Varying a minibinder against a JAB domain-containing protein

The starting design was a 66-residue minibinder that laid two strands, nearby loops and a helix against a mostly helical surface of its target, a JAB domain-containing protein from Bacillaceae. The structures and effects on binding described here are presumably sensible computational estimates, but none was measured.

Target sequence: MIFLSNNNGKLKISDHALQTMLGYRQIGKKDLEAGGILVGRWILDSNDVVVDDVSTPMPNDIRKRCFFKRNQKEHQQFLLQKWIESNGTQNYLGEWHTHPEPSPTPSPHDRKEWKRIIKEITGVDRLFFIIVGTEKIKAWEVSSLNGKIITLTLMERS

Starting binder: MLKVDVEIVEETPDKIILRVKQDPTAKAKFVFRDGEFVMVSFTSKTPENAQEYWDGMYKFIDENFN

Backbone model:
């Protein structure tokens, strides 16, 4: 699954990461919101980015039908392990979560959290955020320069 | 044996930046959130030591601030 970013780069979601997130779709009426972090590679001398893996709900996460708050320490431990295993090449790229609606849109809370996260992270130009709806997956890019949230265009390629 | 001895680079009521004295490329940023300091970034040029540095950073914060 590939999205076109604002600067003509590409955001590629690996098949492993995609299947992991799809497994958490809120298809059932009682399914709780899920989420985690995006982990992968900034491609050298390119605007391209690859999501290699994602974290998933962990024991101390707060999960409700329409609310997900990841435990910072547990998900950061996942990130650290991926960074070590890849010898420093896999990094934090942003976050994902699910919505119970077919075509997801970010809530005011989602937008506020994304802007907070981009202010806390250093050394990157942008972060990516994915929302997995029941029918569609959508992605956004947030600039570290100005906090602007841009909807990414899905490139249909199977 | 690797000794993890951390120092405070910056401290405010809502932010702490730590560095490993023996390896200044290893740094961590903690922010005050929901009643405790939590790590929001970690950098290092030595992946082989990174878990020990991460553990040492949290140990220092938990003992002195949380």
């Amino acid at each position: 699954m590939i999205f076109l970013s604002n600067n003509n780069g590409k955001l590629k979601i690996s098949d492993h990461a995609l299947q992991t997130m799809l497994g958490y779709r809120q298809i059932g009426k009682k399914d709780l919101e899920a989420g985690g972090i995006l982990v992968g590679r900034w491609i050298l001398d390119s605007n391209d980015v690859v999501v290699d893996d994602v974290s998933t709900p962990m024991p101390n996460d707060i999960r409700k039908r329409c609310f997900f708050k990841r435990n910072q320490k547990e998900h950061q431990q996942f990130l650290l392990q991926k960074w070590i295993e890849s010898n420093g090449t896999q990094n934090y790229l942003g976050e994902w979560h699910t919505h119970p609606e077919p075509s997801p849109t970010p809530s005011p809370h989602d937008r506020k959290e994304w802007k907070r996260i981009i202010k806390e992270i250093t050394g990157v130009d942008r972060l990516f955020f994915i929302i997995v709806g029941t029918e569609k997956i959508k992605a956004w890019e947030v600039s570290s320069l100005n906090g602007k949230i841009i909807t990414l265009t899905l490139m249909e390629r199977s | 044996m690797l000794k993890v001895d951390v120092e405070i680079v910056e401290e405010t009521p809502d932010k702490i930046i730590l560095r490993v004295k023996q390896d200044p490329t290893a740094k961590a940023k903690f922010v005050f959130r929901d009643g405790e300091f939590v790590m929001v970034s970690f950098t290092s040029k030595t992946p082989e030591n990174a878990q020990e540095y991460w553990d040492g950073m949290y140990k220092f914060i938990d003992e002195n601030f949380n």

The binder's fourth strand ran along the target, with M39 making a backbone hydrogen bond to target Q72, and V38, M39, V40 and F42 resting against target Q72, Q76, E120 and L80, respectively. Binder S44, P47 and A50 gathered around target W83, while Q51, W54 and Y58 of the binder's helix faced the target helix carrying K73 and Q77. Salt bridges joined binder R33 to target E120 and binder D34 to target K69. Each step made one mutation in the best design so far, called the parent, and was judged against it.

With S to T at position 44, the predicted association with the target seemed to hold. This loop residue lay against target W83 both before and after. Threonine kept the hydroxyl and added a methyl group that found no new partner, and the parent stayed as it was.

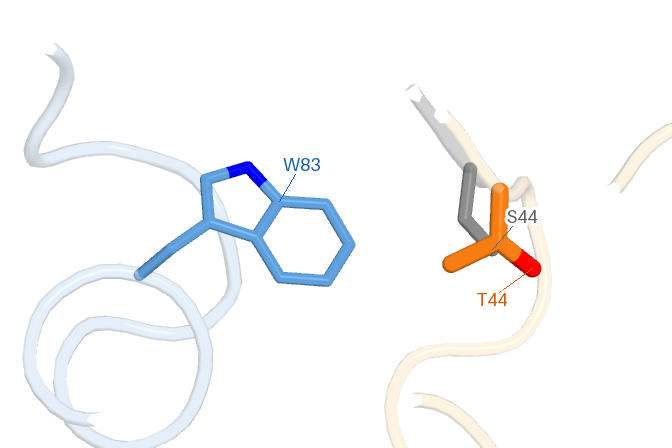
S to T at position 44 beside target W83, with the old side chain gray, the new one orange and the target residue blue. Only one of the repeated predictions is pictured each time, with dashes for its possible hydrogen bonds; the description keeps to bonds found in a majority of the models.

When F to H at position 42 was introduced, the computed verdict was impaired binding. The phenylalanine on the fourth strand had covered target L80, whereas the histidine variant could not be placed reliably. A more polar ring may have suited the leucine less well in this parent, but without a dependable structure the cause remained open. F42 was kept.

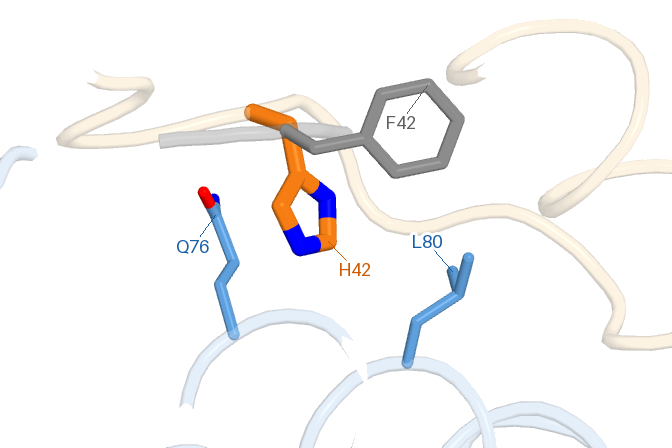
F to H at position 42, with the variant laid onto the parent's pose near target Q76 and L80.

Once R to E at position 33 was introduced, the design became a weaker binder in the prediction. On the third strand, the arginine had paired with target E120 despite lying near the positive target R116. Glutamate might have been expected to favor R116, yet the variant had no trustworthy bound arrangement. Losing the salt bridge and setting a negative charge near E120 plausibly cost more, and R33 stayed.

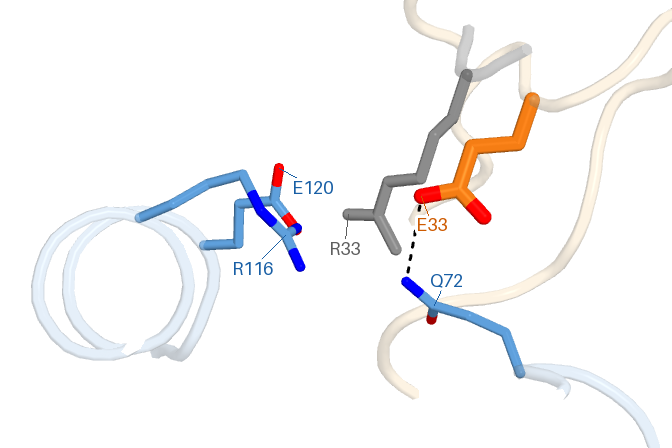
R to E at position 33, with target Q72, R116 and E120.

Y to Q at position 58 had no clear effect on modelled binding. Both side chains leaned from the binder's helix onto target K73, although binder V38 lost its contact with target Q72 in the variant. An aromatic ring seemed unnecessary for meeting this lysine, but the mutation offered no gain and was not retained.

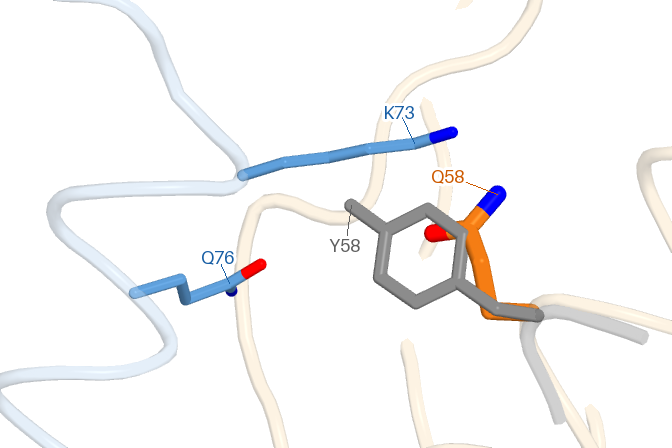
Y to Q at position 58, with target K73 and Q76.

With F to Y at position 42, the computed association appeared about the same. Tyrosine kept the contact with target L80 and also reached target W83, while binder M39 no longer rested on target Q76. The gain and the loss may have offset each other, and the starting design remained the parent.

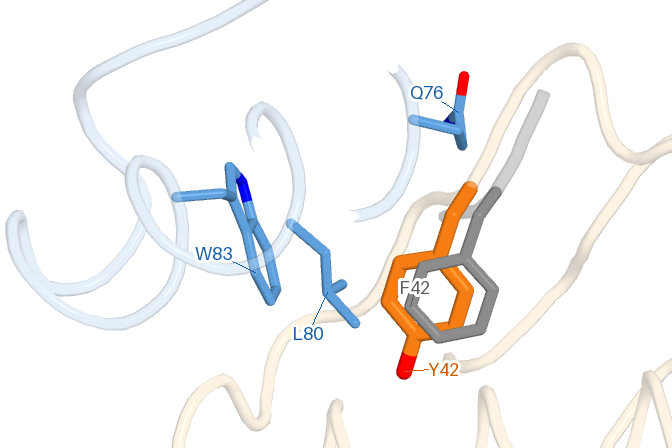
F to Y at position 42, with target Q76, L80 and W83.

For V to Q at position 40, the predicted verdict was impairment. The valine had sat against target E120, and the glutamine variant gave no convincing placement. Valine branches close to the backbone and favors strands, so a longer, flexible, polar replacement may have unsettled the fourth strand or its fit. The parent kept V40.

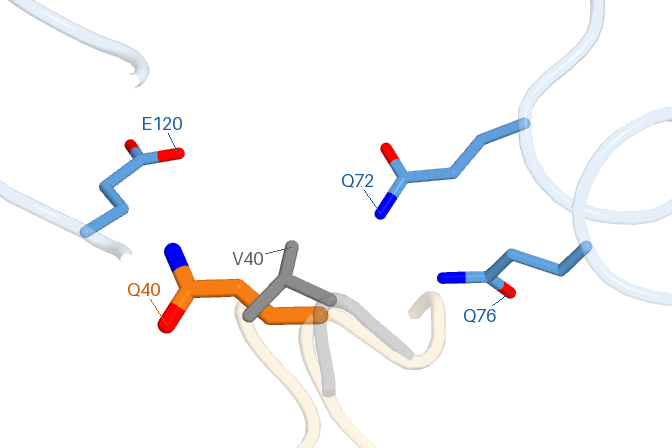
V to Q at position 40, with target Q72, Q76 and E120.

Once P to T at position 47 was made, the design was predicted to bind far more tightly. Proline in this loop had touched only target W83. Threonine fitted against target W83, I84 and N87 and formed a hydrogen bond with N87, while binder F42 now reached W83 too. With both a methyl and a hydroxyl, threonine probably suited a spot where a nonpolar patch met a polar edge, and removing proline may also have let the loop adjust. This variant became the parent.

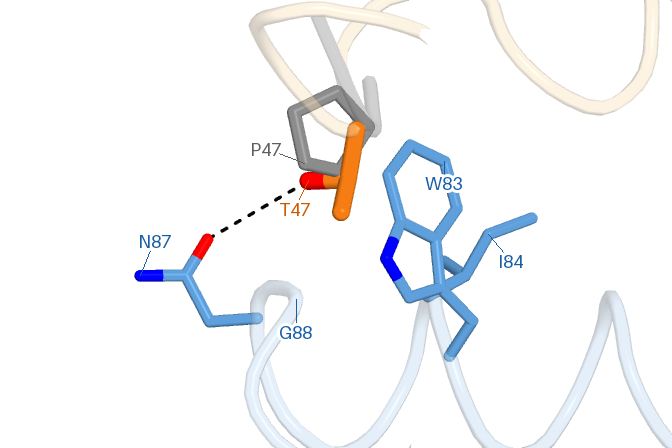
P to T at position 47, with target W83, I84, N87 and G88.

T to Y at position 47 was strongly unfavorable for predicted binding. Tyrosine still met target W83 and N87, reached G88 and hydrogen-bonded to the N87 backbone. However, it gave up target I84, and binder F42 lost its hold on W83. The large ring apparently traded a close fit on the target's helix for contacts along the adjoining loop, so T47 stayed.

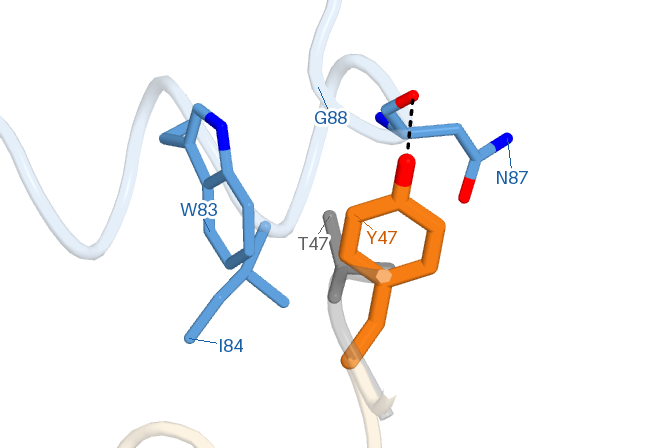
T to Y at position 47, with target W83, I84, N87 and G88.

With W to F at position 54, the modelled association seemed to improve. In the parent, this helix residue lay across target K73, Q76, Q77 and L80, and phenylalanine met the same residues. The contacts therefore did not explain the gain, though the smaller ring may have settled more comfortably between the helices. F54 was carried forward with T47.

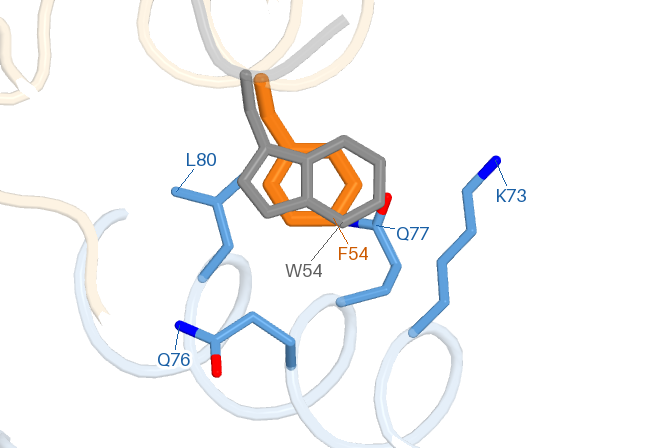
W to F at position 54, with target K73, Q76, Q77 and L80.

When V to A at position 31 was introduced, the verdict for computed binding was essentially no change. This third-strand residue only grazed target E120 in either form, so shortening it presumably removed little that mattered. The parent was unchanged.

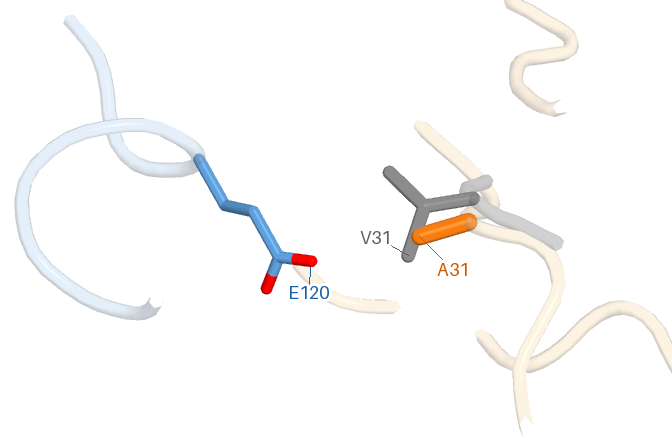
V to A at position 31, with target E120.

Once S to Q at position 41 was in place, the design became a tighter binder in the model. The short serine on the fourth strand had scarcely reached target Q76. Glutamine lay against target I121 and made hydrogen bonds to target T122, including its backbone. Its length probably brought an amide, able both to donate and to accept hydrogen bonds, within range of this target loop. Q41 joined the parent.

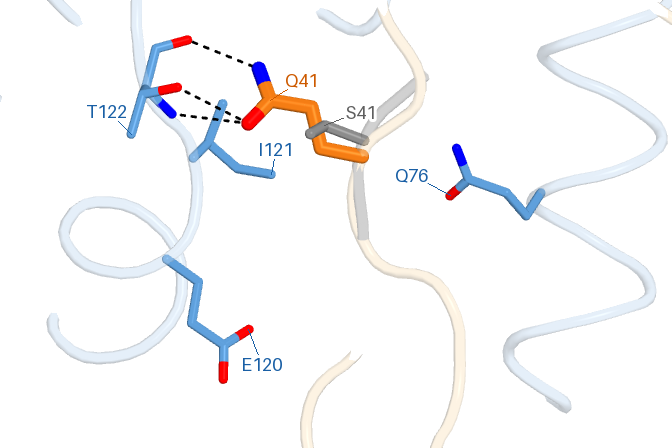
S to Q at position 41, with target Q76, E120, I121 and T122.

S to A at position 44 was roughly neutral for expected affinity. Serine had rested on target W83, which alanine only brushed. Taken with the earlier threonine, this suggested that neither the hydroxyl nor close packing at this loop position contributed much. S44 remained.

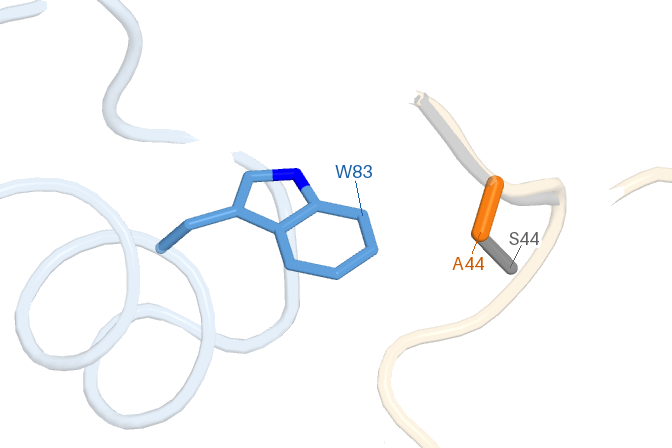
S to A at position 44, with target W83.

With F to Q at position 42, the predicted association seemed to hold. Phenylalanine had covered target L80 and W83, whereas glutamine made only glancing contact with target Q76 and L80. The earlier histidine result thus could not mean that polar residues were always excluded here. Perhaps the mutations acquired since then made the interface more forgiving, but the contacts did not settle this. The parent retained F42.

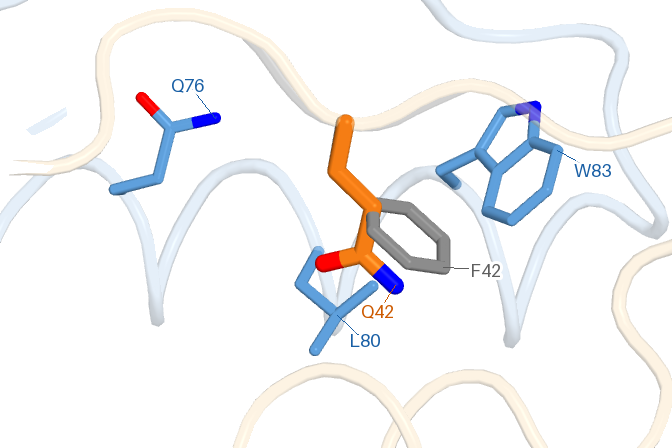
F to Q at position 42, with target Q76, L80 and W83.

For M to H at position 39, the computed verdict was a large impairment. Methionine had lain against target Q76, with a backbone hydrogen bond to target Q72, but histidine met target I121 instead. Binder R33 and V38 lost their contacts with Q72, and the salt bridge from binder D34 to target K69 disappeared. Meanwhile binder V31 settled on target E120, and R33 paired with target E113 and pressed against R116. Such widespread changes suggested that the strands had shifted into a poorer position, showing how a side-chain mutation can undo even a backbone interaction. M39 was kept.

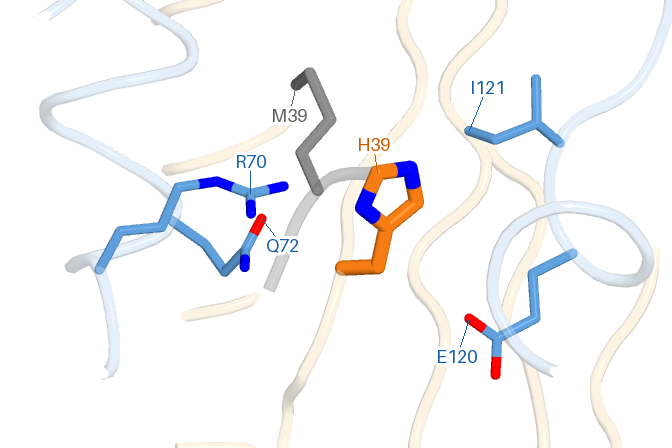
M to H at position 39, with the parent binder laid onto the new pose near target R70, Q72, E120 and I121.

Once Q to L at position 51 was introduced, the design was expected to bind more weakly. Glutamine on the binder's helix had hydrogen-bonded to target Q77, while leucine made nonpolar contacts with target L80 and I84. The added packing apparently did not repay the loss of a matched polar partner, and Q51 stayed.

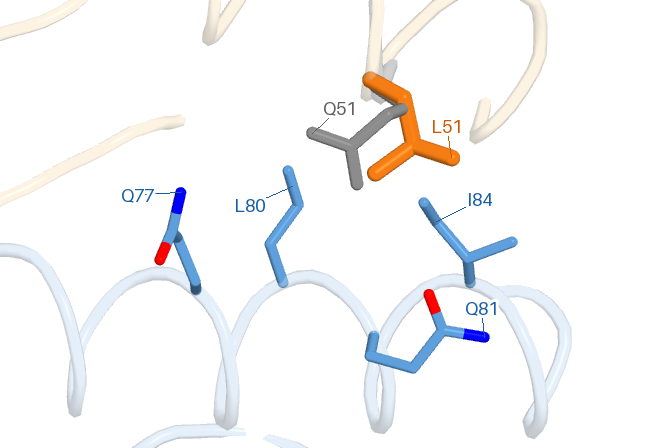
Q to L at position 51, with target Q77, L80, Q81 and I84.

D to E at position 62 had little effect on predicted binding. The aspartate, farther along the helix, had been just within reach of target K73, and glutamate found no consistent partner. This position seemed too peripheral for a longer acid to help, and the parent stood.

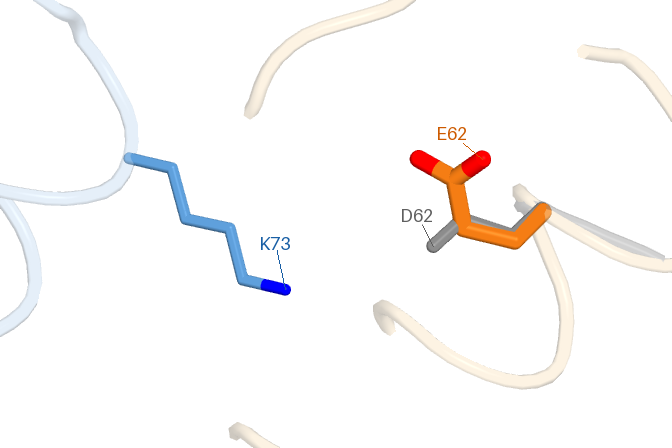
D to E at position 62, with target K73.

With F to Y at position 42, now in the parent carrying Q41, T47 and F54, the modelled association again seemed to hold. Both rings lay against target L80 and W83, and the added hydroxyl gained no hydrogen bond to the target. Phenylalanine was retained.

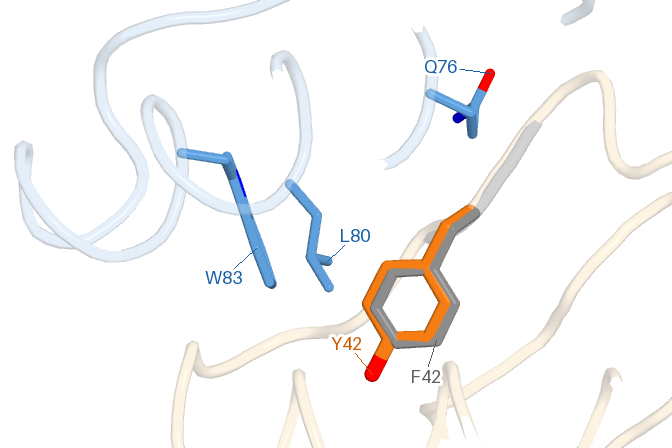
F to Y at position 42 in the later parent, with target Q76, L80 and W83.

The best design overall combined P to T at position 47, W to F at position 54 and S to Q at position 41. It was predicted to bind far better than the start, and its interface was modelled with confidence.

Final binder: MLKVDVEIVEETPDKIILRVKQDPTAKAKFVFRDGEFVMVQFTSKTTENAQEYFDGMYKFIDENFN

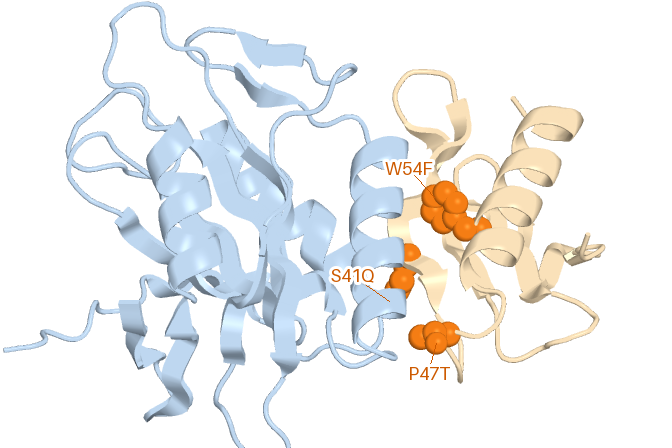
The final complex, with the target pale blue, the binder pale orange and the side chains that differ from the start as orange spheres.

Taken together, the predictions favored a binder that covered the nonpolar patch of target L80, W83 and I84 while supplying polar partners around it. At binder position 47, compact threonine did far better than proline or bulky tyrosine. Its packing against target W83, I84 and N87 persisted in the final model although its hydrogen bond did not, so shape may have mattered most. Position 54 favored phenylalanine over the larger tryptophan, position 41 a glutamine long enough to reach target T122, and position 51 a glutamine paired with target Q77 over a nonpolar leucine.

Along the binder's strands, the predictions favored keeping methionine at 39, valine at 40 and a positive arginine at 33 facing target E120. They argued against histidine at 39 or 42, glutamine at 40 and a reversed charge at 33. Position 42 otherwise accepted phenylalanine, tyrosine and, in the later parent, glutamine, while positions 31, 44, 58 and 62 tolerated the replacements tried without any predicted gain.